# Side-chain replacements in an antibody Fv modelled against a betaproteobacterial kinase

The starting design is a 235-residue antibody Fv that sits against a predicted kinase from Betaproteobacteria, engaging a largely helical site with both chains. All structures and binding effects described here come from computation rather than laboratory measurement.

Target sequence: MHERHINPDHYLQTSTGRVFTKERQLAAWDRVYEDLEAALRRRSSTPMQLYLVMGVQGSGKTTWIRRNIAALPGAVFLDAALPAARHRARALDIARRCGVEATTVWINTPLEIALARNASRPADERVPEEAMRSVFSLLEAPTVSEGFVRVVEILDNGVSKGL

Starting design: VH: EVQLVESGAEVKKPGSSVKVSCKASGDTFTFYYISWVRQAPGQGLEWMGGIESEYGTANYAQKFQGRVTITADESTSTAYMELSSLRSEDTAVYYCARASLIPADGVLVPTPMDVWGQGTTVTVSS VL: QSALTQPASVSGSLGQSVTISCTGSSSDILSLYPVSWYQQHPGKAPNLMIYDTKRASGVSNRFSGSKSGNTASLTISGLQAEDEADYYCSSLIRRGLYVFGGGTKLTVL

The predicted pose of the binder on its target:
Amino acid sequence: MHERHINPDHYLQTSTGRVFTKERQLAAWDRVYEDLEAALRRRSSTPMQLYLVMGVQGSGKTTWIRRNIAALPGAVFLDAALPAARHRARALDIARRCGVEATTVWINTPLEIALARNASRPADERVPEEAMRSVFSLLEAPTVSEGFVRVVEILDNGVSKGL
Amino acid sequence: EVQLVESGAEVKKPGSSVKVSCKASGDTFTFYYISWVRQAPGQGLEWMGGIESEYGTANYAQKFQGRVTITADESTSTAYMELSSLRSEDTAVYYCARASLIPADGVLVPTPMDVWGQGTTVTVSS
Amino acid sequence: QSALTQPASVSGSLGQSVTISCTGSSSDILSLYPVSWYQQHPGKAPNLMIYDTKRASGVSNRFSGSKSGNTASLTISGLQAEDEADYYCSSLIRRGLYVFGGGTKLTVL
Repeated sequence: MHERHINPDHYLQTSTGRVFTKERQLAAWDRVYEDLEAALRRRSSTPMQLYLVMGVQGSGKTTWIRRNIAALPGAVFLDAALPAARHRARALDIARRCGVEATTVWINTPLEIALARNASRPADERVPEEAMRSVFSLLEAPTVSEGFVRVVEILDNGVSKGL
Repeated sequence: EVQLVESGAEVKKPGSSVKVSCKASGDTFTFYYISWVRQAPGQGLEWMGGIESEYGTANYAQKFQGRVTITADESTSTAYMELSSLRSEDTAVYYCARASLIPADGVLVPTPMDVWGQGTTVTVSS
Repeated sequence: QSALTQPASVSGSLGQSVTISCTGSSSDILSLYPVSWYQQHPGKAPNLMIYDTKRASGVSNRFSGSKSGNTASLTISGLQAEDEADYYCSSLIRRGLYVFGGGTKLTVL
């Protein structure tokens, strides 16, 4: 795991695979916020930046991060669904308090593609289809008025299929 | 086992406001989404809006935007719906309904409305 | 207009099957968003029957839900007198909004 790549799923592992419960997900997010703040406060010769990489599971968020992390040496990446402004707000507040500019990268993959990729994952990493549809129903397109300096939208034409 | 208990029936004059409460009982560690759904006599179900208990964020159907206010008090497990500028067409039974929140891809999302209150009759007459 | 369209009424005889349809007003509503089915007897609150294609806890296996493209269906087999009720489809659509269909009155003959 790259220390500049923060994902709540990284805190859900057990000896028998990934376990998703409400309580564990809430606890995972507390750790995400702690690690995010620690990462943004680290001294670096490169200016710190925050990239919020959002989209449903199977959209290609992690793939996008892996392809870009070497080209963005001062960046910390938050990799999570983040469908609505309320889900993005605390990470933005952390960045603001740390004096770090935030960019959102919206991986706007067609839902049918994301569903197909999710269905091909190991069972312990799979999100129920109806829950993914509910995540999709909560989507609010990100805006600079939330506190981002830039919004980047990535449209999936098949290039971001799960690798 | 969750139950939703709504406040009692109301008779209101046109132009006034009504505030209906919805108290949840049962296991308090469950996060939930509370919706308000109304049904005029002989009519279908009409979703008015809802609120996520965790974030306090309310969403409203466009028809009711500006007239309805939905709030929640997590410390008392009670949600409220206030409808202003009442008209005779607002005569209806007002239901609260709960959806559990389940984890999905780094977010908690609502399920369908699986627990319903008994309904509150609001009558608007001059 | 409702985002979900249902027939106003359907009927069937005791022991027969009936299907109630629910169609999105645009072609991508039910192809993208989840659907639910509720039963409501007169004077009672609605009761959840189906979430997408799964029966709610305690619901008889005579009730089944399916979805093909932008149309969802509720099928009730082996009709009984107590199945006479109003039936609503519902969906959670974009920006976290719930919508209801107009409802279907089932008459058991």

Numbering is sequential along each chain and follows no antibody scheme. Heavy-chain CDR-H3 makes the broadest contact, reaching target Q25, Q57, A81 and their surroundings, while CDR-H2 meets target R86 and H87. The light chain lies along the target helix bearing E130, R133 and S137. Each step modifies the best design so far, called the reference.

## Heavy-chain F29->Y and P103->G, light-chain L92->K

With these three replacements, the binder likely ranks far below the reference. Originally, heavy-chain P103 rests against target T21 and Q25, light-chain L92 meets target S134 and S137, and heavy-chain F29 has no consistent contact. The variant cannot be placed reliably, and the loss cannot be assigned to one replacement.

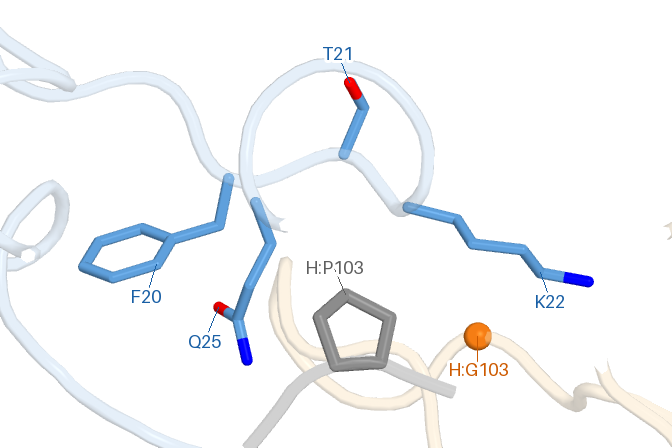
Heavy-chain P103->G is overlaid on the reference pose near target T21 and Q25, with the old side chain gray, the new one orange and target residues blue. Dashes in these pictures mark polar contacts in a single prediction; the text goes by what most predictions agree on, which may be fewer bonds.

## Heavy-chain P103->N

Here P103->N is evaluated alone, and the result is predicted to bind far more loosely than the reference. Proline lies against target T21 and Q25, whereas the asparagine variant has no dependable pose. The ring may both supply packing and restrain CDR-H3 in a suitable shape.

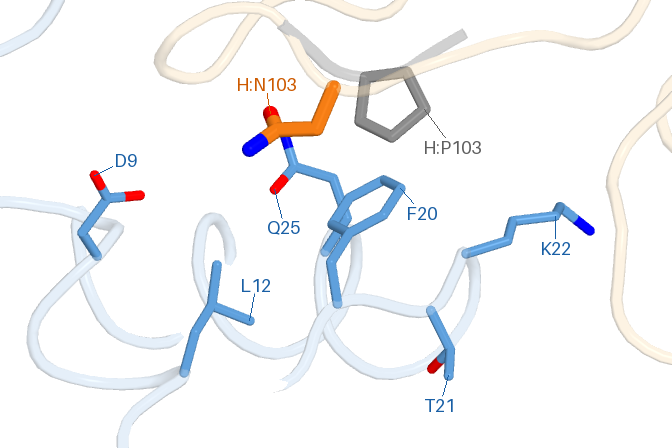
Heavy-chain P103->N is shown with target F20, T21, K22 and Q25.

## Heavy-chain D105->L

In the modelled complex, D105->L reduces affinity sharply. Aspartate forms a salt bridge with target K61 and hydrogen bonds with the backbones of target Q57 and A81, although it lies near the like charge of target D9. With leucine the placement becomes uncertain, suggesting that a purely nonpolar side chain suits this partly polar site poorly.

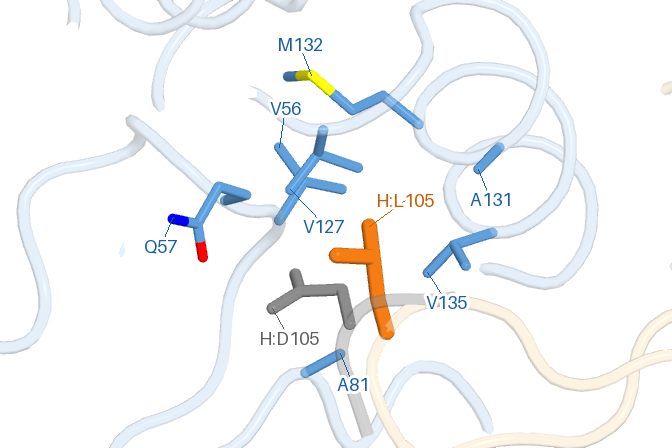
Heavy-chain D105->L appears among target V56, Q57, A81 and V127.

## Heavy-chain L108->N

With L108->N, the binder is predicted to rank far above the reference. Leucine leans on target K22, while asparagine hydrogen-bonds to target Q25. An amide can both donate and accept hydrogen bonds, and this pairing plausibly outweighs the lost contact between heavy-chain A104 and target A131. The variant becomes the reference.

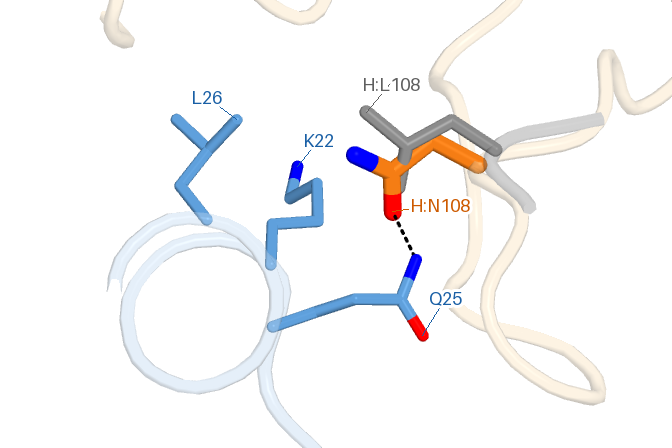
Heavy-chain L108->N is drawn beside target K22, Q25 and L26.

## Heavy-chain E52->D

The next replacement is E52->D, and the resulting Fv is expected to bind much more weakly than the reference. Glutamate forms a salt bridge with target R86. Aspartate keeps the charge but is one methylene shorter and may not reach, though there is no trustworthy pose to confirm this.

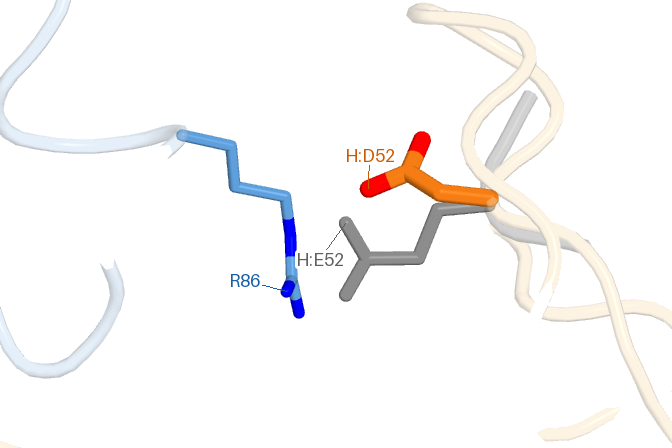
Heavy-chain E52->D is overlaid on the reference pose beside target R86.

## Heavy-chain G106->D, light-chain L92->H and R95->T

Together, these replacements greatly reduce computed affinity. In the reference, all three positions make backbone hydrogen bonds: heavy-chain G106 to target W29, and both light-chain residues to target S137. The variant's binding mode is unresolved. Aspartate might crowd the space that glycine occupies, but its effect is not isolated.

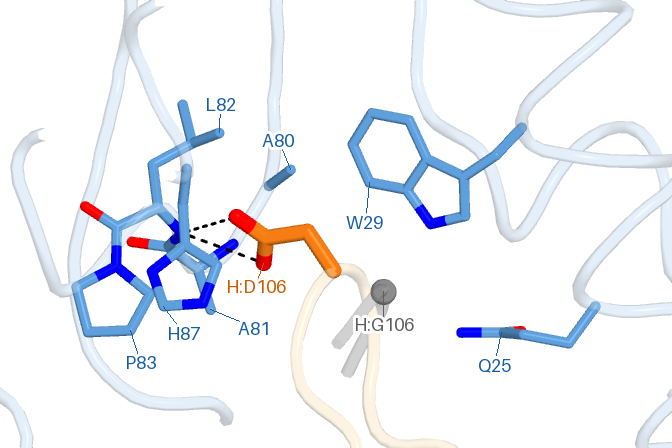
Heavy-chain G106->D is shown with target Q25, W29, A81 and P83.

## Heavy-chain N108->S

With N108->S, the binder likely falls far below the reference. Asparagine's hydrogen bond to target Q25 disappears, serine finds no lasting partner, and light-chain L92 loses its backbone bond to target S137. Given that leucine also fares worse than asparagine, the position seems to need both polarity and reach.

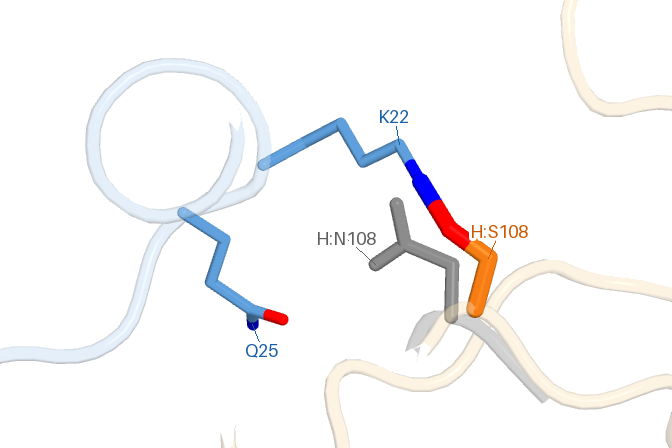
Heavy-chain N108->S appears beside target K22 and Q25.

## Heavy-chain D105->H

This step evaluates D105->H, which gives a predicted tighter binder than the reference. Histidine gives up the salt bridge to target K61 but removes the negative charge near target D9. It nestles against target F20, Q57, E125 and V127, hydrogen-bonds to the target E125 backbone, and bonds through its own backbone to target Q25 and Q57.

Nearby, heavy-chain A104 gains contacts with target Q57 and A131, and heavy-chain N108 with target K22. A compact polar ring may combine packing and hydrogen bonding in a way that leucine cannot. The replacement is carried forward.

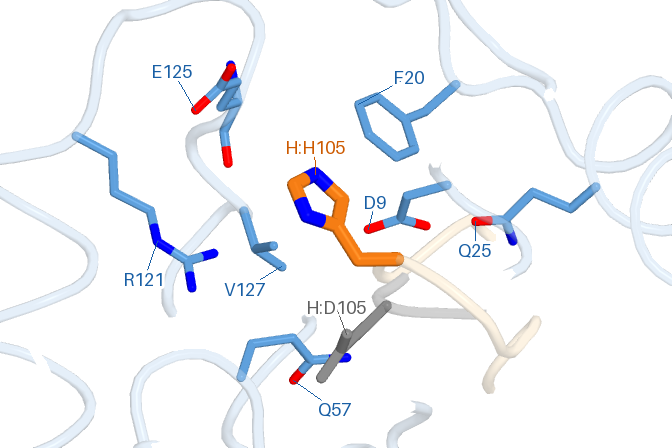
Heavy-chain D105->H is drawn among target D9, F20, Q57, E125 and V127.

## Light-chain S31->T, P34->V and I93->V

In the modelled complex, this combination enhances affinity. Light-chain T31 keeps the backbone hydrogen bond to target R133, and light-chain V93, like isoleucine, only grazes target S137. Light-chain V34 retains proline's contact with target R133 and adds target E130, while light-chain L32 loses touch with target L111. The added packing may help, but the credit cannot be divided. All three enter the reference.

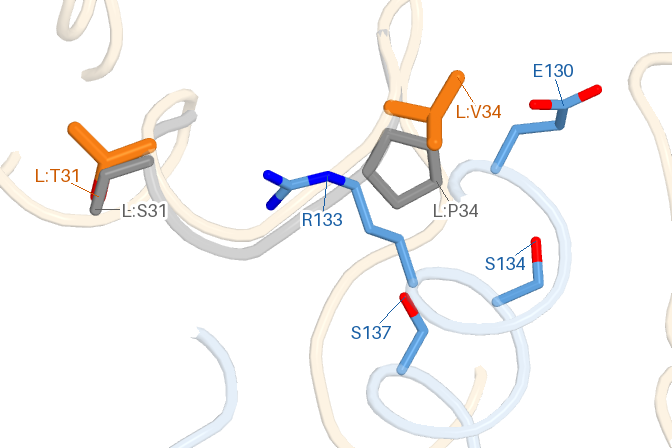
Light-chain P34->V and S31->T are shown with target E130, R133, S134 and S137.

## Heavy-chain H105->W

With H105->W, the binder is expected to rank far below the reference. Tryptophan touches target F20, Q57 and V127 but makes none of histidine's hydrogen bonds. Heavy-chain N108 also loses its contacts with target K22, and heavy-chain F31 with target E23. The larger ring probably disturbs the seating of the loop.

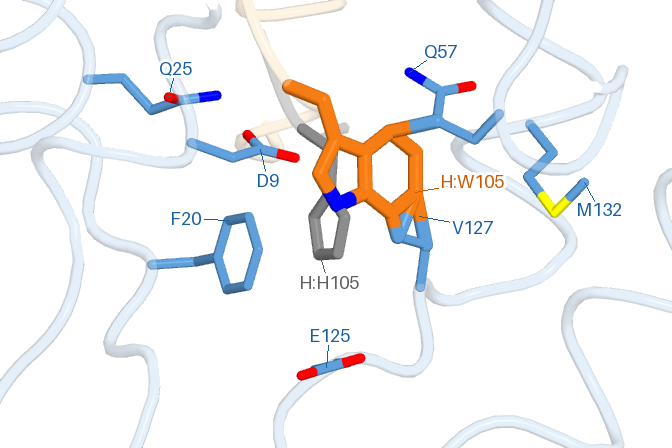
Heavy-chain H105->W appears among target F20, Q57, E125 and V127.

## Heavy-chain H105->D, light-chain Y33->F and V34->I

Evaluated together, these replacements give a predicted looser binder than the reference. Aspartate engages target Q57 but lacks histidine's contacts with target F20, E125 and V127. Both light-chain positions keep their partners. The return to aspartate is therefore a plausible cause, consistent with the earlier single replacement, although this step does not isolate it.

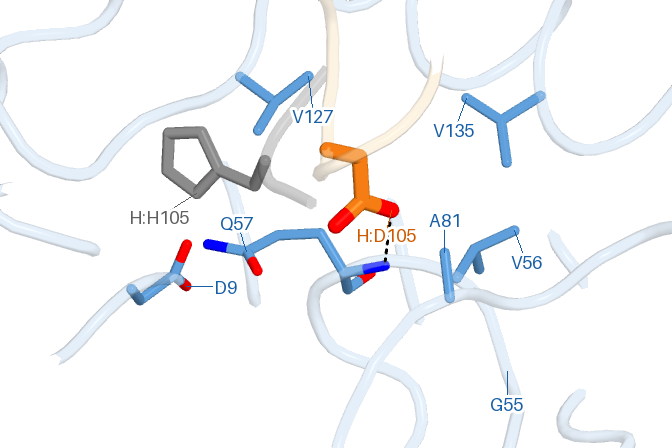
Heavy-chain H105->D is drawn with target D9, Q57, A81 and V127.

## Light-chain V93->N

For the complex, V93->N brings a large drop in computed affinity. Valine only brushes target S137, and the variant has no reliable placement, so the contacts do not explain the result. A nonpolar residue here may support the shape of CDR-L3.

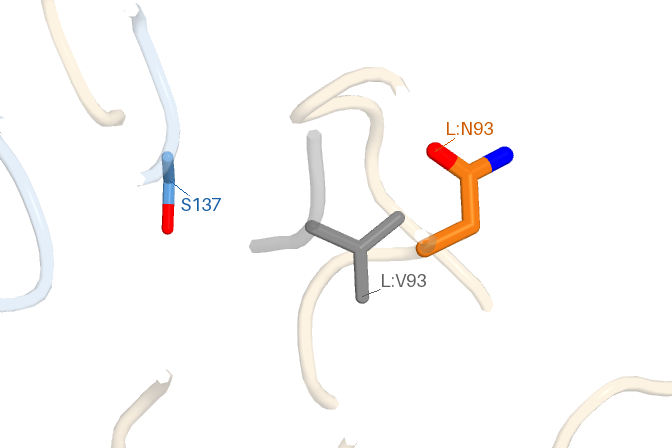
Light-chain V93->N is overlaid on the reference pose near target S137.

## Light-chain Y33->F

With Y33->F alone, the binder likely ranks alongside the reference. Either ring lies against target F136 and S137, suggesting that the hydroxyl adds little. Heavy-chain N108 loses a hydrogen bond to the target K22 backbone without evident cost. The reference keeps tyrosine.

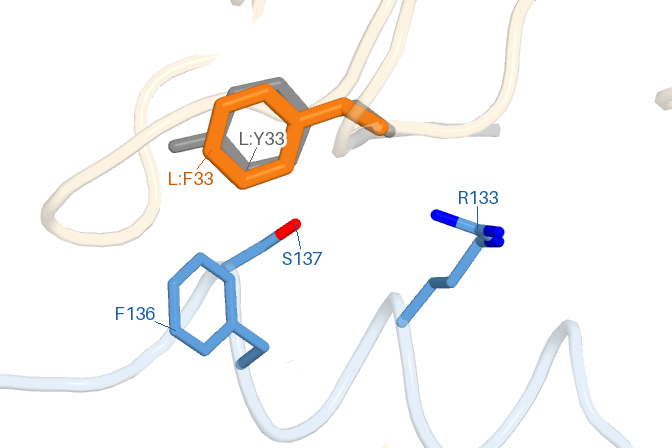
Light-chain Y33->F is shown beside target R133, F136 and S137.

## Heavy-chain E54->R, H105->Y and V107->Y

When these three are evaluated together, the Fv is predicted to bind far more loosely than the reference. Beforehand, heavy-chain E54 scarcely meets target L26, heavy-chain H105 holds its network of contacts, and heavy-chain V107 fits against target P83 and H87. No convincing pose emerges afterwards. Two tyrosines may overcrowd the loop, but the individual effects are unknown.

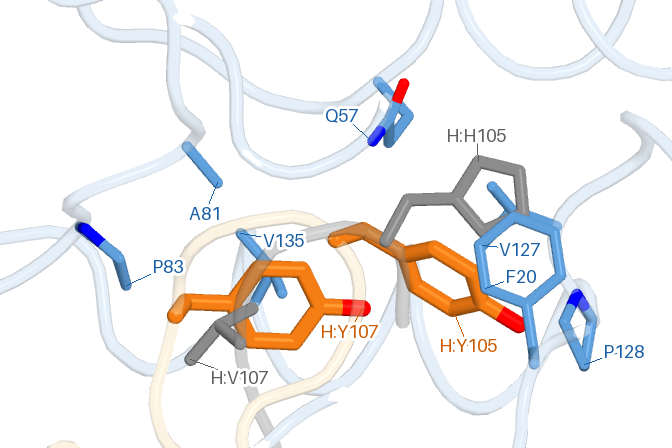
Heavy-chain H105->Y and V107->Y appear with target F20, Q57, P83 and V127.

## The resulting design

The best design carries heavy-chain D105->H and L108->N with light-chain S31->T, P34->V and I93->V. It is predicted to bind far better than the starting design, with a confidently modelled interface.

Final design: VH: EVQLVESGAEVKKPGSSVKVSCKASGDTFTFYYISWVRQAPGQGLEWMGGIESEYGTANYAQKFQGRVTITADESTSTAYMELSSLRSEDTAVYYCARASLIPAHGVNVPTPMDVWGQGTTVTVSS VL: QSALTQPASVSGSLGQSVTISCTGSSSDILTLYVVSWYQQHPGKAPNLMIYDTKRASGVSNRFSGSKSGNTASLTISGLQAEDEADYYCSSLVRRGLYVFGGGTKLTVL

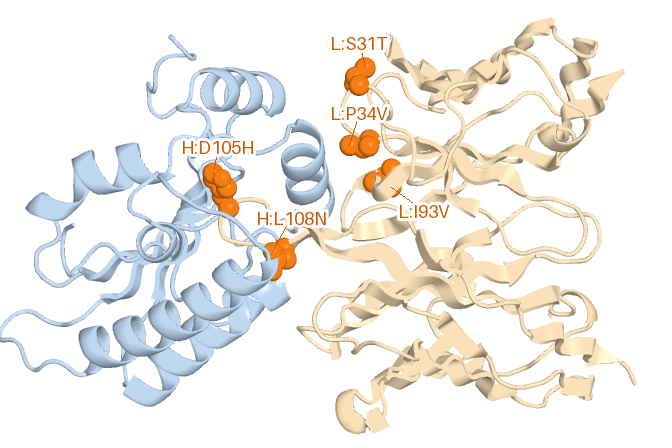
The whole final complex shows the target in pale blue, the binder in pale orange and the side chains that differ from the start as orange spheres.

## What the predictions favor

The predictions favor an interface built around heavy-chain CDR-H3, with proline at 103, a compact polar histidine at 105 beside target F20 and E125, and an asparagine at 108 that reaches target Q25. Heavy-chain G106 and V107 supply backbone hydrogen bonds and heavy-chain V109 adds nonpolar packing, though none is tested alone. At heavy-chain 52, glutamate is preferred opposite target R86.

Along the target helix from E130 to S137, the favored light chain combines backbone hydrogen bonds with packing. Light-chain 33 accepts tyrosine or phenylalanine, while light-chain T31, V34 and V93 are supported as a group.

The predictions argue against shortening heavy-chain 52 or 108, and against asparagine at heavy-chain 103 or light-chain 93. At heavy-chain 105, aspartate trails histidine, and leucine and tryptophan are strongly disfavored. At both heavy-chain 105 and 108, this target appears to reward well-placed hydrogen bonds over nonpolar bulk.